# Side-chain edits in a nanobody against an acyl-CoA thioesterase

The target is an acyl-CoA thioesterase from Actinomycetota: MRVAWVDTDAGGRIHFTAAFRWAEAAETALRRRLGLLEGWADYPRRRVEAEYRAVLRFEDELTVRIRPERVGRTSITWAWEVLRGEELCVDGRHTVVHVDQEGRPAPLPDRVREGLG

The starting binder is this nanobody, numbered sequentially and not by an antibody scheme: EVQLVESGGGLVQAGGSLRLSCAASGFTFSKSLLYWYRQAPGKQRVVVASITKRGSTYYSNSVKGRFTISRDNAKNTVYLQMNSLKPEDTAVYYCARFTFIRGELIDHWGQGTQVTVSS

Folding the sequences together gives this model.
Amino acid sequence: MRVAWVDTDAGGRIHFTAAFRWAEAAETALRRRLGLLEGWADYPRRRVEAEYRAVLRFEDELTVRIRPERVGRTSITWAWEVLRGEELCVDGRHTVVHVDQEGRPAPLPDRVREGLG
Amino acid sequence: EVQLVESGGGLVQAGGSLRLSCAASGFTFSKSLLYWYRQAPGKQRVVVASITKRGSTYYSNSVKGRFTISRDNAKNTVYLQMNSLKPEDTAVYYCARFTFIRGELIDHWGQGTQVTVSS
């Protein structure tokens, strides 16, 4: 994929939030491949982290990699990387928590835990 | 070595039924999540159904109520009962298993079995 105009800031670099949108898209694609999209709205973000290592600019070609780093009882920590060729430009984590109808942490469904673990 | 071997495909009239089987070896079947995927001509593979080690099932919207996935751990076999078949169910059906090794998704596929539903 390429860095779009809307992904940049006034300084000509990616907006600091762009990598999180790309990581979420990669997570969605992986969940779709594994048939794990049902109930996806029940996984609010609890924590997000990013480390910006190299500048990305408009029209840079990038690859996003994502993996389930930790699959806990109620939570999933995703680790992700944004690469330009083989150069690691941004990496990070986001942690989601499965919640019940009342918004309280609840155990991951078996299908999710087994599909990611 | 992981092996997945599908069987039971064939030609069937619309409204008919078929039962697919997938014989598995080379991994602990009873502890594995198993999938059925299908690939229609010119399209990408998409998930049809899955079954967890505890027997929980998932179905895509296009097959809910018509297809039933099941497993027999004693025979290391996963099944797909396909009822009320439609021409749009025509595809190669694949049995699949996924594992994460050092964070990398490793997938195993059978060779597939052709299902053709005539109108």
């Amino acid at each position: 994929m390429r860095v779009a105009w809307v992904d940049t800031d006034a300084g000509g670099r990616i907006h600091f939030t762009a990598a999180f949108r790309w990581a979420e898209a990669a997570e969605t694609a992986l969940r779709r491949r594994l048939g794990l999209l049902e109930g996806w709205a029940d996984y609010p973000r609890r924590r997000v982290e990013a480390e910006y290592r190299a500048v990305l600019r408009f029209e840079d070609e990038l690859t996003v990699r994502i993996r389930p780093e930790r699959v806990g009882r109620t939570s999933i920590t995703w680790a992700w990387e944004v690469l330009r060729g083989e150069e690691l430009c941004v990496d990070g984590r986001h942690t989601v928590v499965h919640v019940d109808q009342e918004g309280r942490p609840a155990p991951l469904p078996d299908r999710v835990r087994e599909g990611l673990g | 070595e992981v092996q997945l071997v599908e069987s039971g495909g064939g030609l069937v009239q619309a409204g008919g039924s078929l039962r697919l089987s997938c014989a598995a070896s080379g991994f602990t079947f009873s502890k594995s999540l198993l999938y059925w995927y299908r690939q229609a001509p010119g399209k990408q593979r998409v998930v049809v159904a899955s079954i967890t080690k505890r027997g929980s099932t998932y179905y895509s919207n296009s097959v809910k109520g018509r297809f039933t996935i099941s497993r027999d751990n004693a025979k290391n076999t996963v099944y797909l009962q396909m009822n009320s078949l439609k021409p749009e169910d025509t595809a190669v059906y694949y049995c699949a298993r996924f594992t994460f090794i050092r964070g990398e998704l490793i997938d195993h596929w059978g060779q597939g079995t052709q299902v053709t539903v005539s109108s």

All structures and effects described here are computed, not measured in an experiment.

1. The binder's Phe100, in the CDR3 loop, rests against the target's Leu30, Leu34, Pro68 and Leu116. What does F100V do to the starting design? Predicted binding is much weaker, and the starting design remains the current lead. With valine, the nanobody cannot be placed reliably on the target. Valine is hydrophobic too, but it is probably too short to span the nonpolar patch that the ring covers.

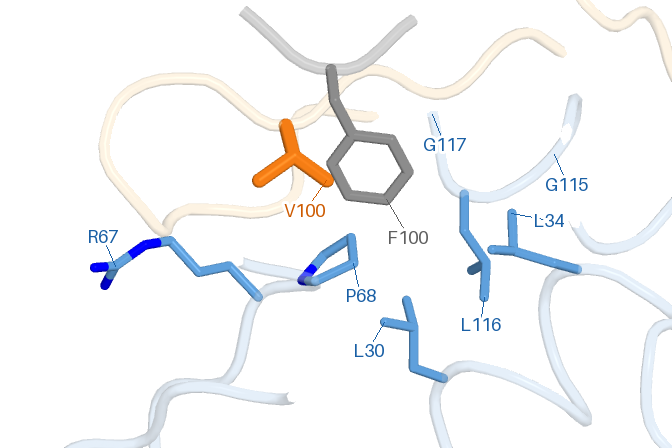
F100V is shown with the target's Leu30, Leu34, Pro68 and Leu116, with the old side chain gray, the new one orange and target residues blue. Throughout, dashed lines are the polar contacts of just the one model drawn; some don't hold up in repeat predictions, and the text doesn't count them.

2. In CDR2, the binder's Ser56 only grazes the target's Asp110. How does a design with S56T fare? The edit is predicted to be neutral and is not carried forward. Thr56 makes a hydrogen bond to Asp110, but such a bond may merely replace those that both groups would otherwise make with water.

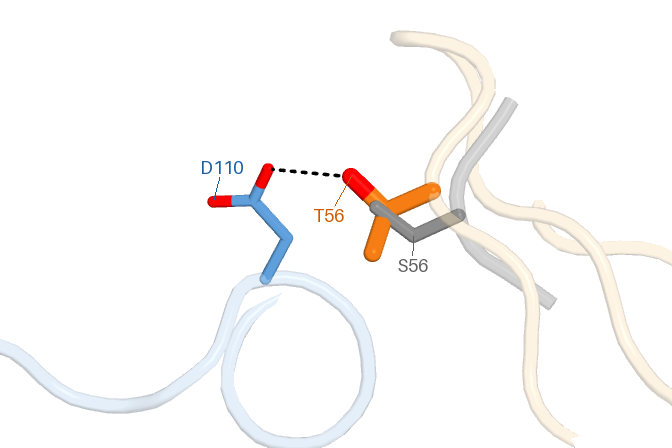
S56T is shown beside the target's Asp110.

3. What follows from F100M, which puts a flexible side chain where the binder's ring meets the target's Leu30, Leu34, Pro68 and Leu116? The predicted effect is strongly negative, so Phe100 stays. No dependable arrangement of the complex emerges. Methionine is nonpolar and longer than valine, which suggests that the patch needs a broad, rigid surface as well as reach.

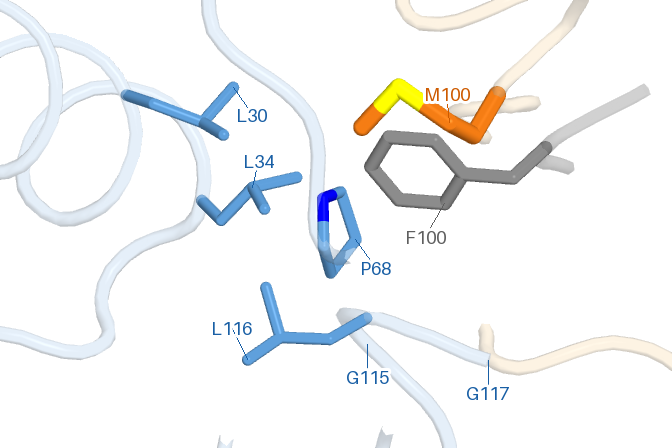
F100M is shown among target residues including Leu30, Leu34, Pro68 and Leu116.

4. The binder's Thr52, in CDR2, lies against Asp110, Arg111 and Glu114 on a target helix. What is the effect of T52W? It is predicted to be highly deleterious, and the current lead is unchanged. The design has no well-defined position on the target. A likely reason is that threonine sits close to the helix, leaving too little room for an indole ring.

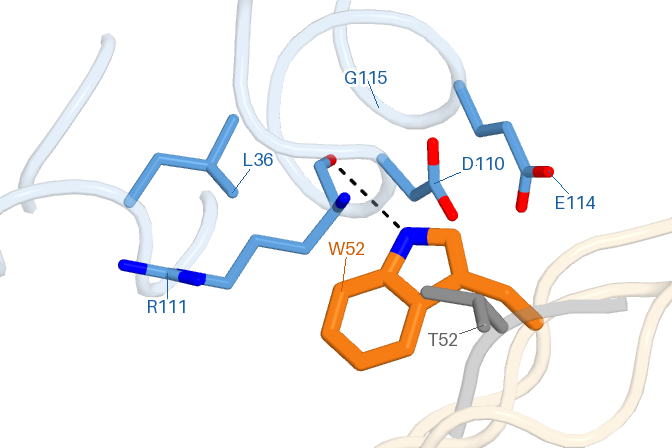
T52W is shown with the target's Leu36, Asp110, Arg111, Glu114 and Gly115.

5. Next along CDR2, the binder's Lys53 touches the target's Glu114 and hydrogen-bonds to it through its own backbone. Does K53R change anything? Predicted binding is about the same, and lysine is retained. Arg53 keeps both interactions and adds a salt bridge to Glu114, but it also comes near the target's Arg113. The attraction and the repulsion plausibly cancel.

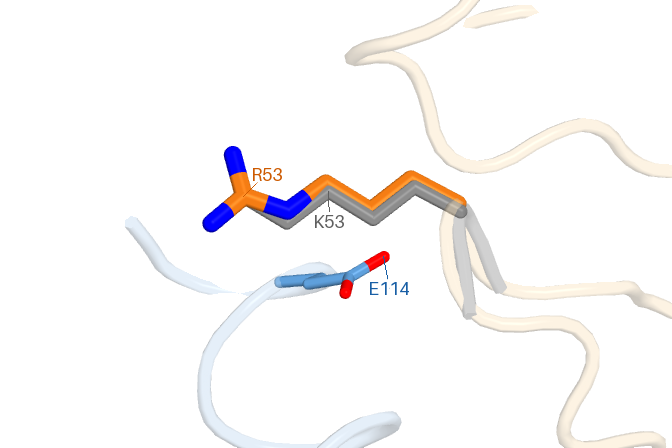
K53R is shown next to the target's Glu114.

6. The binder's Leu33, in CDR1, also leans on the target's Glu114. How does the isomeric edit L33I turn out? Its predicted effect is large and negative, so leucine stays. The modelled complex is too uncertain to supply new contacts. Isoleucine branches closer to the backbone, and that shape may crowd its neighbors or fit poorly against the target helix.

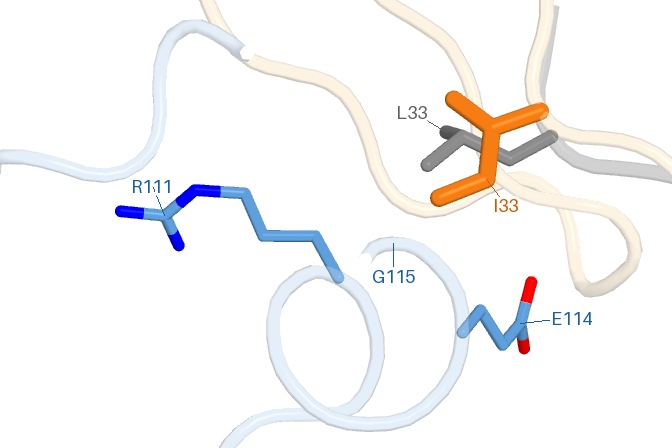
L33I is shown with the target's Arg111, Glu114 and Gly115.

7. F100S places a small polar residue where the binder's Phe100 contacts the target's Leu30, Leu34, Pro68 and Leu116. What happens to predicted binding? It becomes far weaker, and the edit is dropped. The nanobody finds no convincing placement. Serine offers almost no hydrophobic surface, so it presumably leaves these nonpolar target residues without a partner.

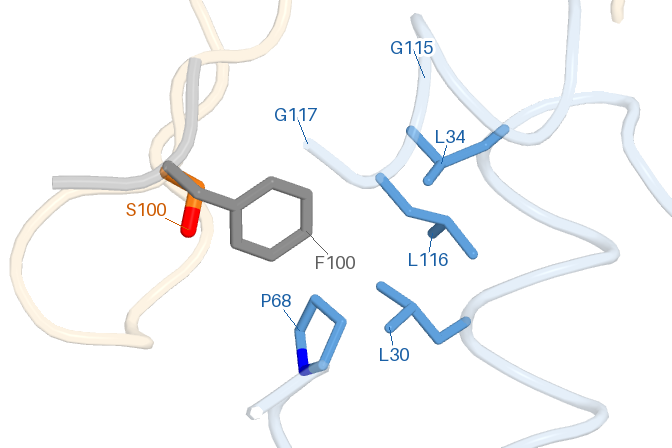
F100S is shown among target residues including Leu30, Leu34, Pro68 and Leu116.

8. The binder's Arg102 sits in CDR3 with no lasting contact to the target. What comes of removing its side chain with R102G? The edit is predicted to be neutral, and the current lead keeps arginine. Gly102 makes no lasting contact either. Neither the charge nor the length of this side chain appears to matter much to the interface.

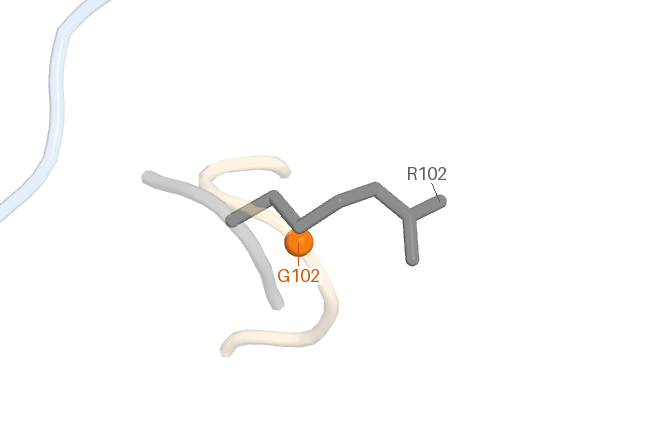
R102G is shown with the old binder laid onto the new pose and no target residue near enough to draw.

9. One position further along CDR3, the binder's Gly103 just brushes the target's Arg67. What does G103E do? Predicted binding is weaker, so glycine stays. Although glutamate could in principle pair with arginine, the design yields no trustworthy bound structure. The loop may need glycine's backbone freedom, or may lack space for a side chain here.

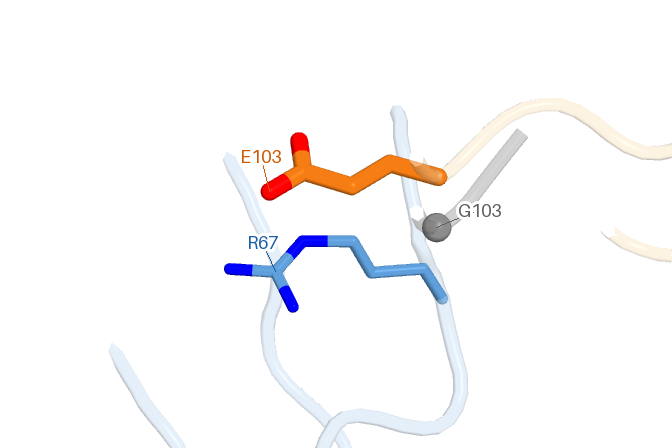
G103E is shown near the target's Arg67.

10. F100W places a two-ring side chain where the binder's Phe100 contacts the target's Leu30, Leu34, Pro68 and Leu116. How does this design compare? The edit is predicted to be beneficial, and the design becomes the current lead. Trp100 still touches the target's Leu30, Pro68 and Leu116, trades Leu34 for Arg67, and hydrogen-bonds to the backbone of Gly115. The indole probably supplies the aromatic face that valine, methionine and serine lack, along with an NH donor that phenylalanine cannot offer.

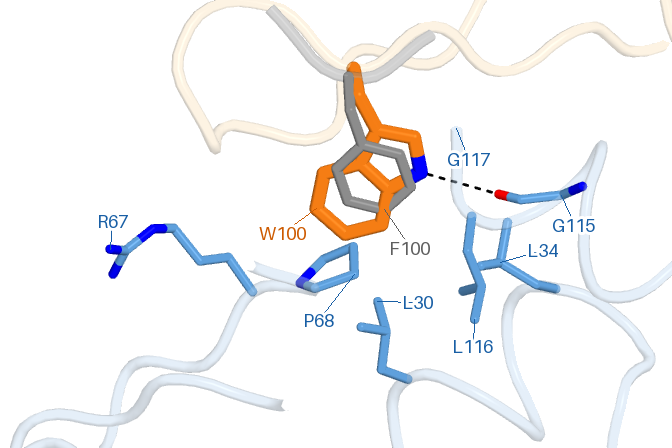
F100W is shown among target residues including Leu30, Arg67, Pro68, Gly115 and Leu116.

11. The binder's Leu105, in CDR3, nestles against the target's Arg33 and Leu34. What results from adding L105Y to the current lead? The predicted effect is strongly negative, and Leu105 is kept. The way this design sits on the target is unresolved. Tyrosine is longer, flatter and more polar than leucine, and it may not fit the same space beside the helix.

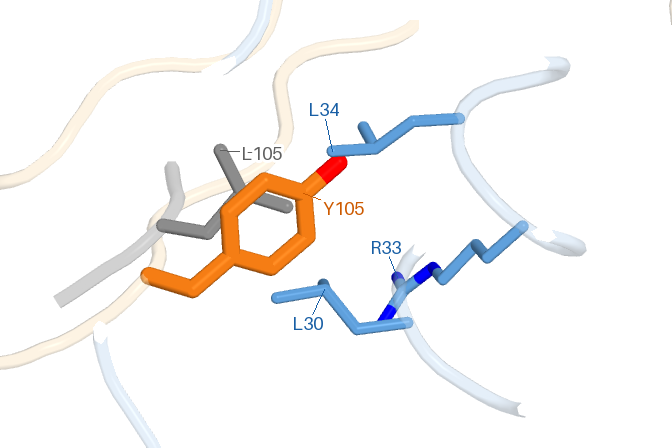
L105Y is shown with the target's Leu30, Arg33 and Leu34.

12. In CDR1, the binder's Tyr35 lies against the target's Leu34 and hydrogen-bonds to that residue's backbone. Where does Y35W leave predicted binding? It is essentially unchanged, so tyrosine stays. Trp35 reproduces both the packing and the hydrogen bond. Either aromatic donor seems able to do this job, with no evident benefit from the larger ring.

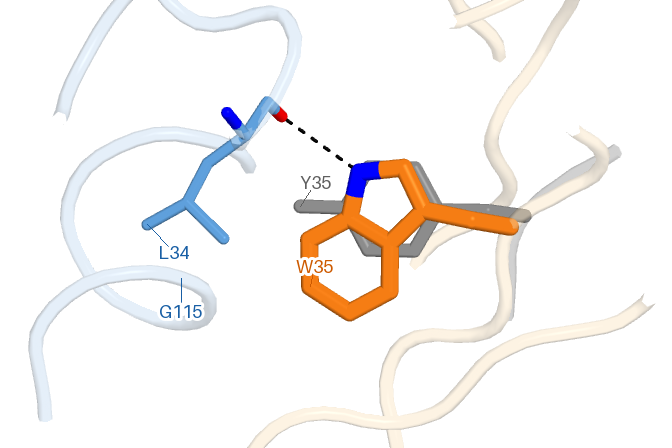
Y35W is shown with the target's Leu34 and Gly115.

13. The binder's Phe98, in CDR3, also touches the target's Leu34. What is the effect of F98I? Predicted binding is stronger, and the current lead now carries F98I+F100W. Ile98 still meets Leu34, while contacts shift elsewhere. The binder's Tyr58 gains the target's Gly35 and loses Glu38, the binder's Val47 leaves Gly35, and the binder's Tyr35 loses its hydrogen bond to Leu34. The smaller side chain may let the surfaces settle together differently, though the contacts alone do not explain the gain.

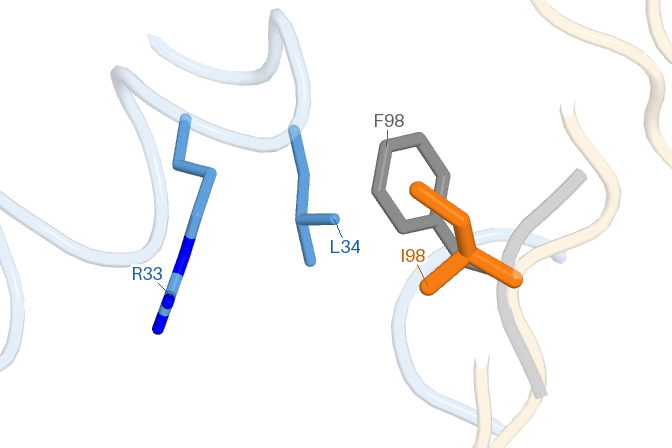
F98I is shown beside the target's Arg33 and Leu34.

14. How does the current lead respond to T52Q, which lengthens the binder's polar side chain facing the target's Asp110, Arg111 and Glu114? The edit is predicted to be severely deleterious and is set aside. Gln52 contacts Arg111 and Glu114 but no longer Asp110. Taken with the tryptophan result, this suggests that the site depends on threonine's compact shape, and that polarity alone is no substitute.

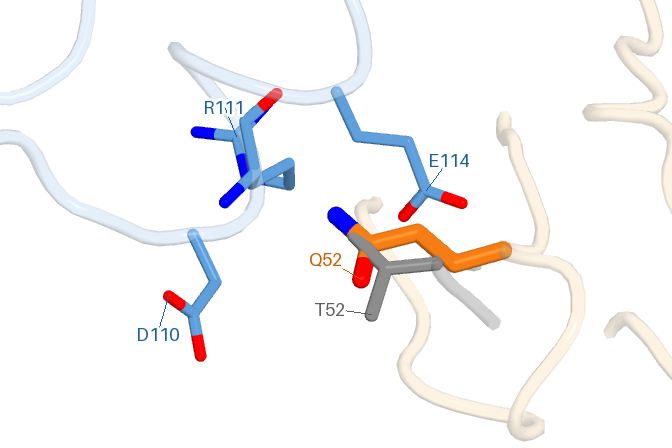
T52Q is shown with the target's Asp110, Arg111 and Glu114.

15. The binder's Ile98 now rests on the target's Leu34. What does I98H do? The predicted effect is negligible, and isoleucine remains. His98 keeps the contact with Leu34, and the binder's Tyr35 regains its hydrogen bond to that residue's backbone. Histidine and isoleucine are both smaller than phenylalanine, so size may count for more than hydrophobicity at this position.

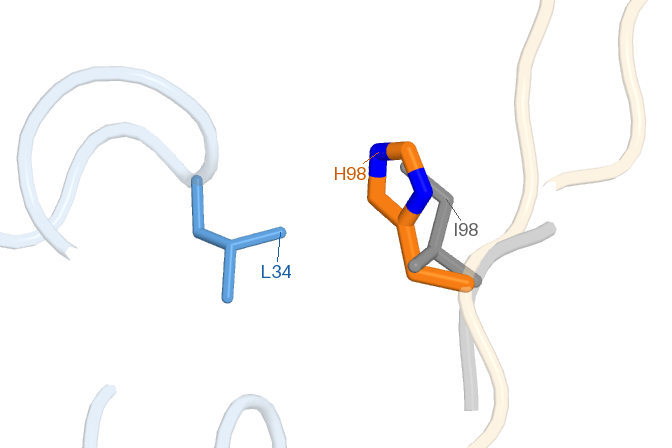
I98H is shown next to the target's Leu34.

16. T52Y moves the hydroxyl of the binder's Thr52, which contacts the target's Asp110, Arg111 and Glu114, onto the end of a ring. How does the design fare? Predicted binding is weaker, and Thr52 stays. Tyr52 touches Arg111 and Glu114 but misses Asp110, and the binder's Tyr35 comes away from the target's Leu34. A longer residue here probably displaces the binder. Bulk is not the whole explanation, however, since tyrosine does less harm than the smaller glutamine.

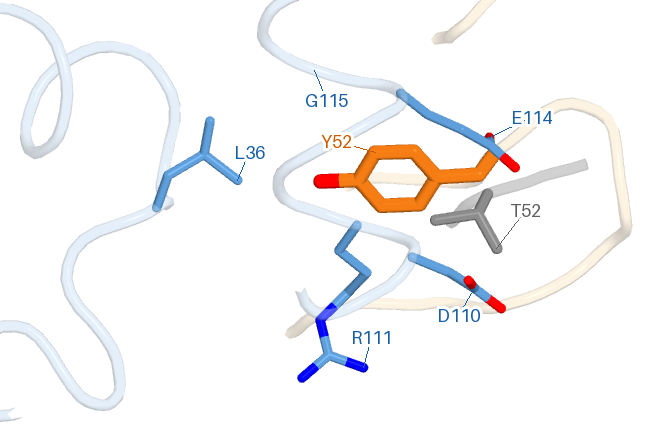
T52Y is shown with the target's Leu36, Asp110, Arg111, Glu114 and Gly115.

17. The binder's Asp107, in CDR3, forms a salt bridge with the target's Arg33 in the starting design, but has no persistent target contact in the current lead. What follows from D107E? The predicted effect is positive, and the edit joins the current lead. Glu107 makes the salt bridge with Arg33. Its extra methylene likely lets the same charge reach a partner that aspartate no longer holds after the earlier edits.

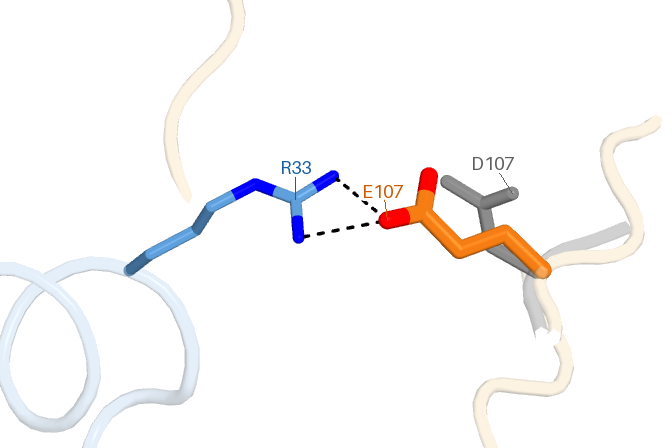
D107E is shown beside the target's Arg33.

18. What happens when E107W puts an aromatic residue in place of the binder's Glu107, the salt-bridge partner of the target's Arg33? The edit is predicted to be deleterious, so glutamate is kept. Trp107 lies against the target's Arg33 and Leu34, but has no charge to pair with the arginine. The added packing apparently does not repay the lost salt bridge.

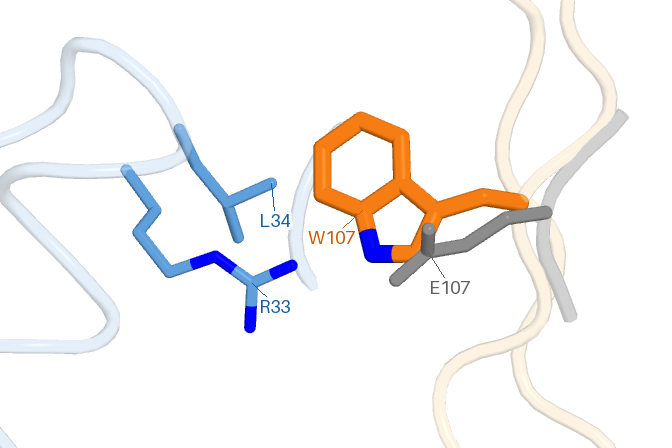
E107W is shown with the target's Arg33 and Leu34.

The best design overall carries F98I+F100W+D107E. Its predicted binding is much stronger than that of the starting design, and its interface is modelled with confidence.

Its sequence is: EVQLVESGGGLVQAGGSLRLSCAASGFTFSKSLLYWYRQAPGKQRVVVASITKRGSTYYSNSVKGRFTISRDNAKNTVYLQMNSLKPEDTAVYYCARITWIRGELIEHWGQGTQVTVSS

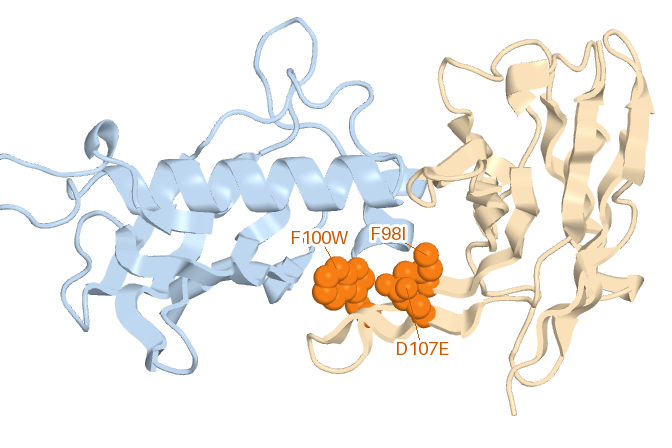
The whole final complex is shown with the target pale blue, the binder pale orange and the side chains that differ from the start as orange spheres.

Against this target, the predictions favor a large aromatic residue at binder position 100, covering the patch around the target's Leu30, Pro68 and Leu116. Tryptophan, which also hydrogen-bonds to the backbone of the target's Gly115, does best among the residues tried. At binder position 98, beside the target's Leu34, they favor a medium-sized residue such as isoleucine or histidine. At position 107 they favor glutamate, an acid long enough to pair with the target's Arg33.

Other contacts appear to depend on a close match of shape. The predictions favor keeping the binder's compact Thr52 and its Leu33 against the target helix bearing Glu114, and its Leu105 against the target's Arg33 and Leu34. Binder position 35 accepts tyrosine or tryptophan. The binder's Tyr37 hydrogen-bonds to the backbone of the target's Arg33, and its Tyr58 touches the target's Gly35 and Arg111, but no edit tests either tyrosine.

The predictions argue against small or flexible nonaromatic residues at binder position 100, longer side chains at 52, isoleucine at 33, tyrosine at 105, glutamate in place of Gly103, and tryptophan in place of the acid at 107. Extra polar contacts from binder positions 53 and 56 bring no predicted gain, so a new hydrogen bond or salt bridge is not by itself a reason to keep an edit.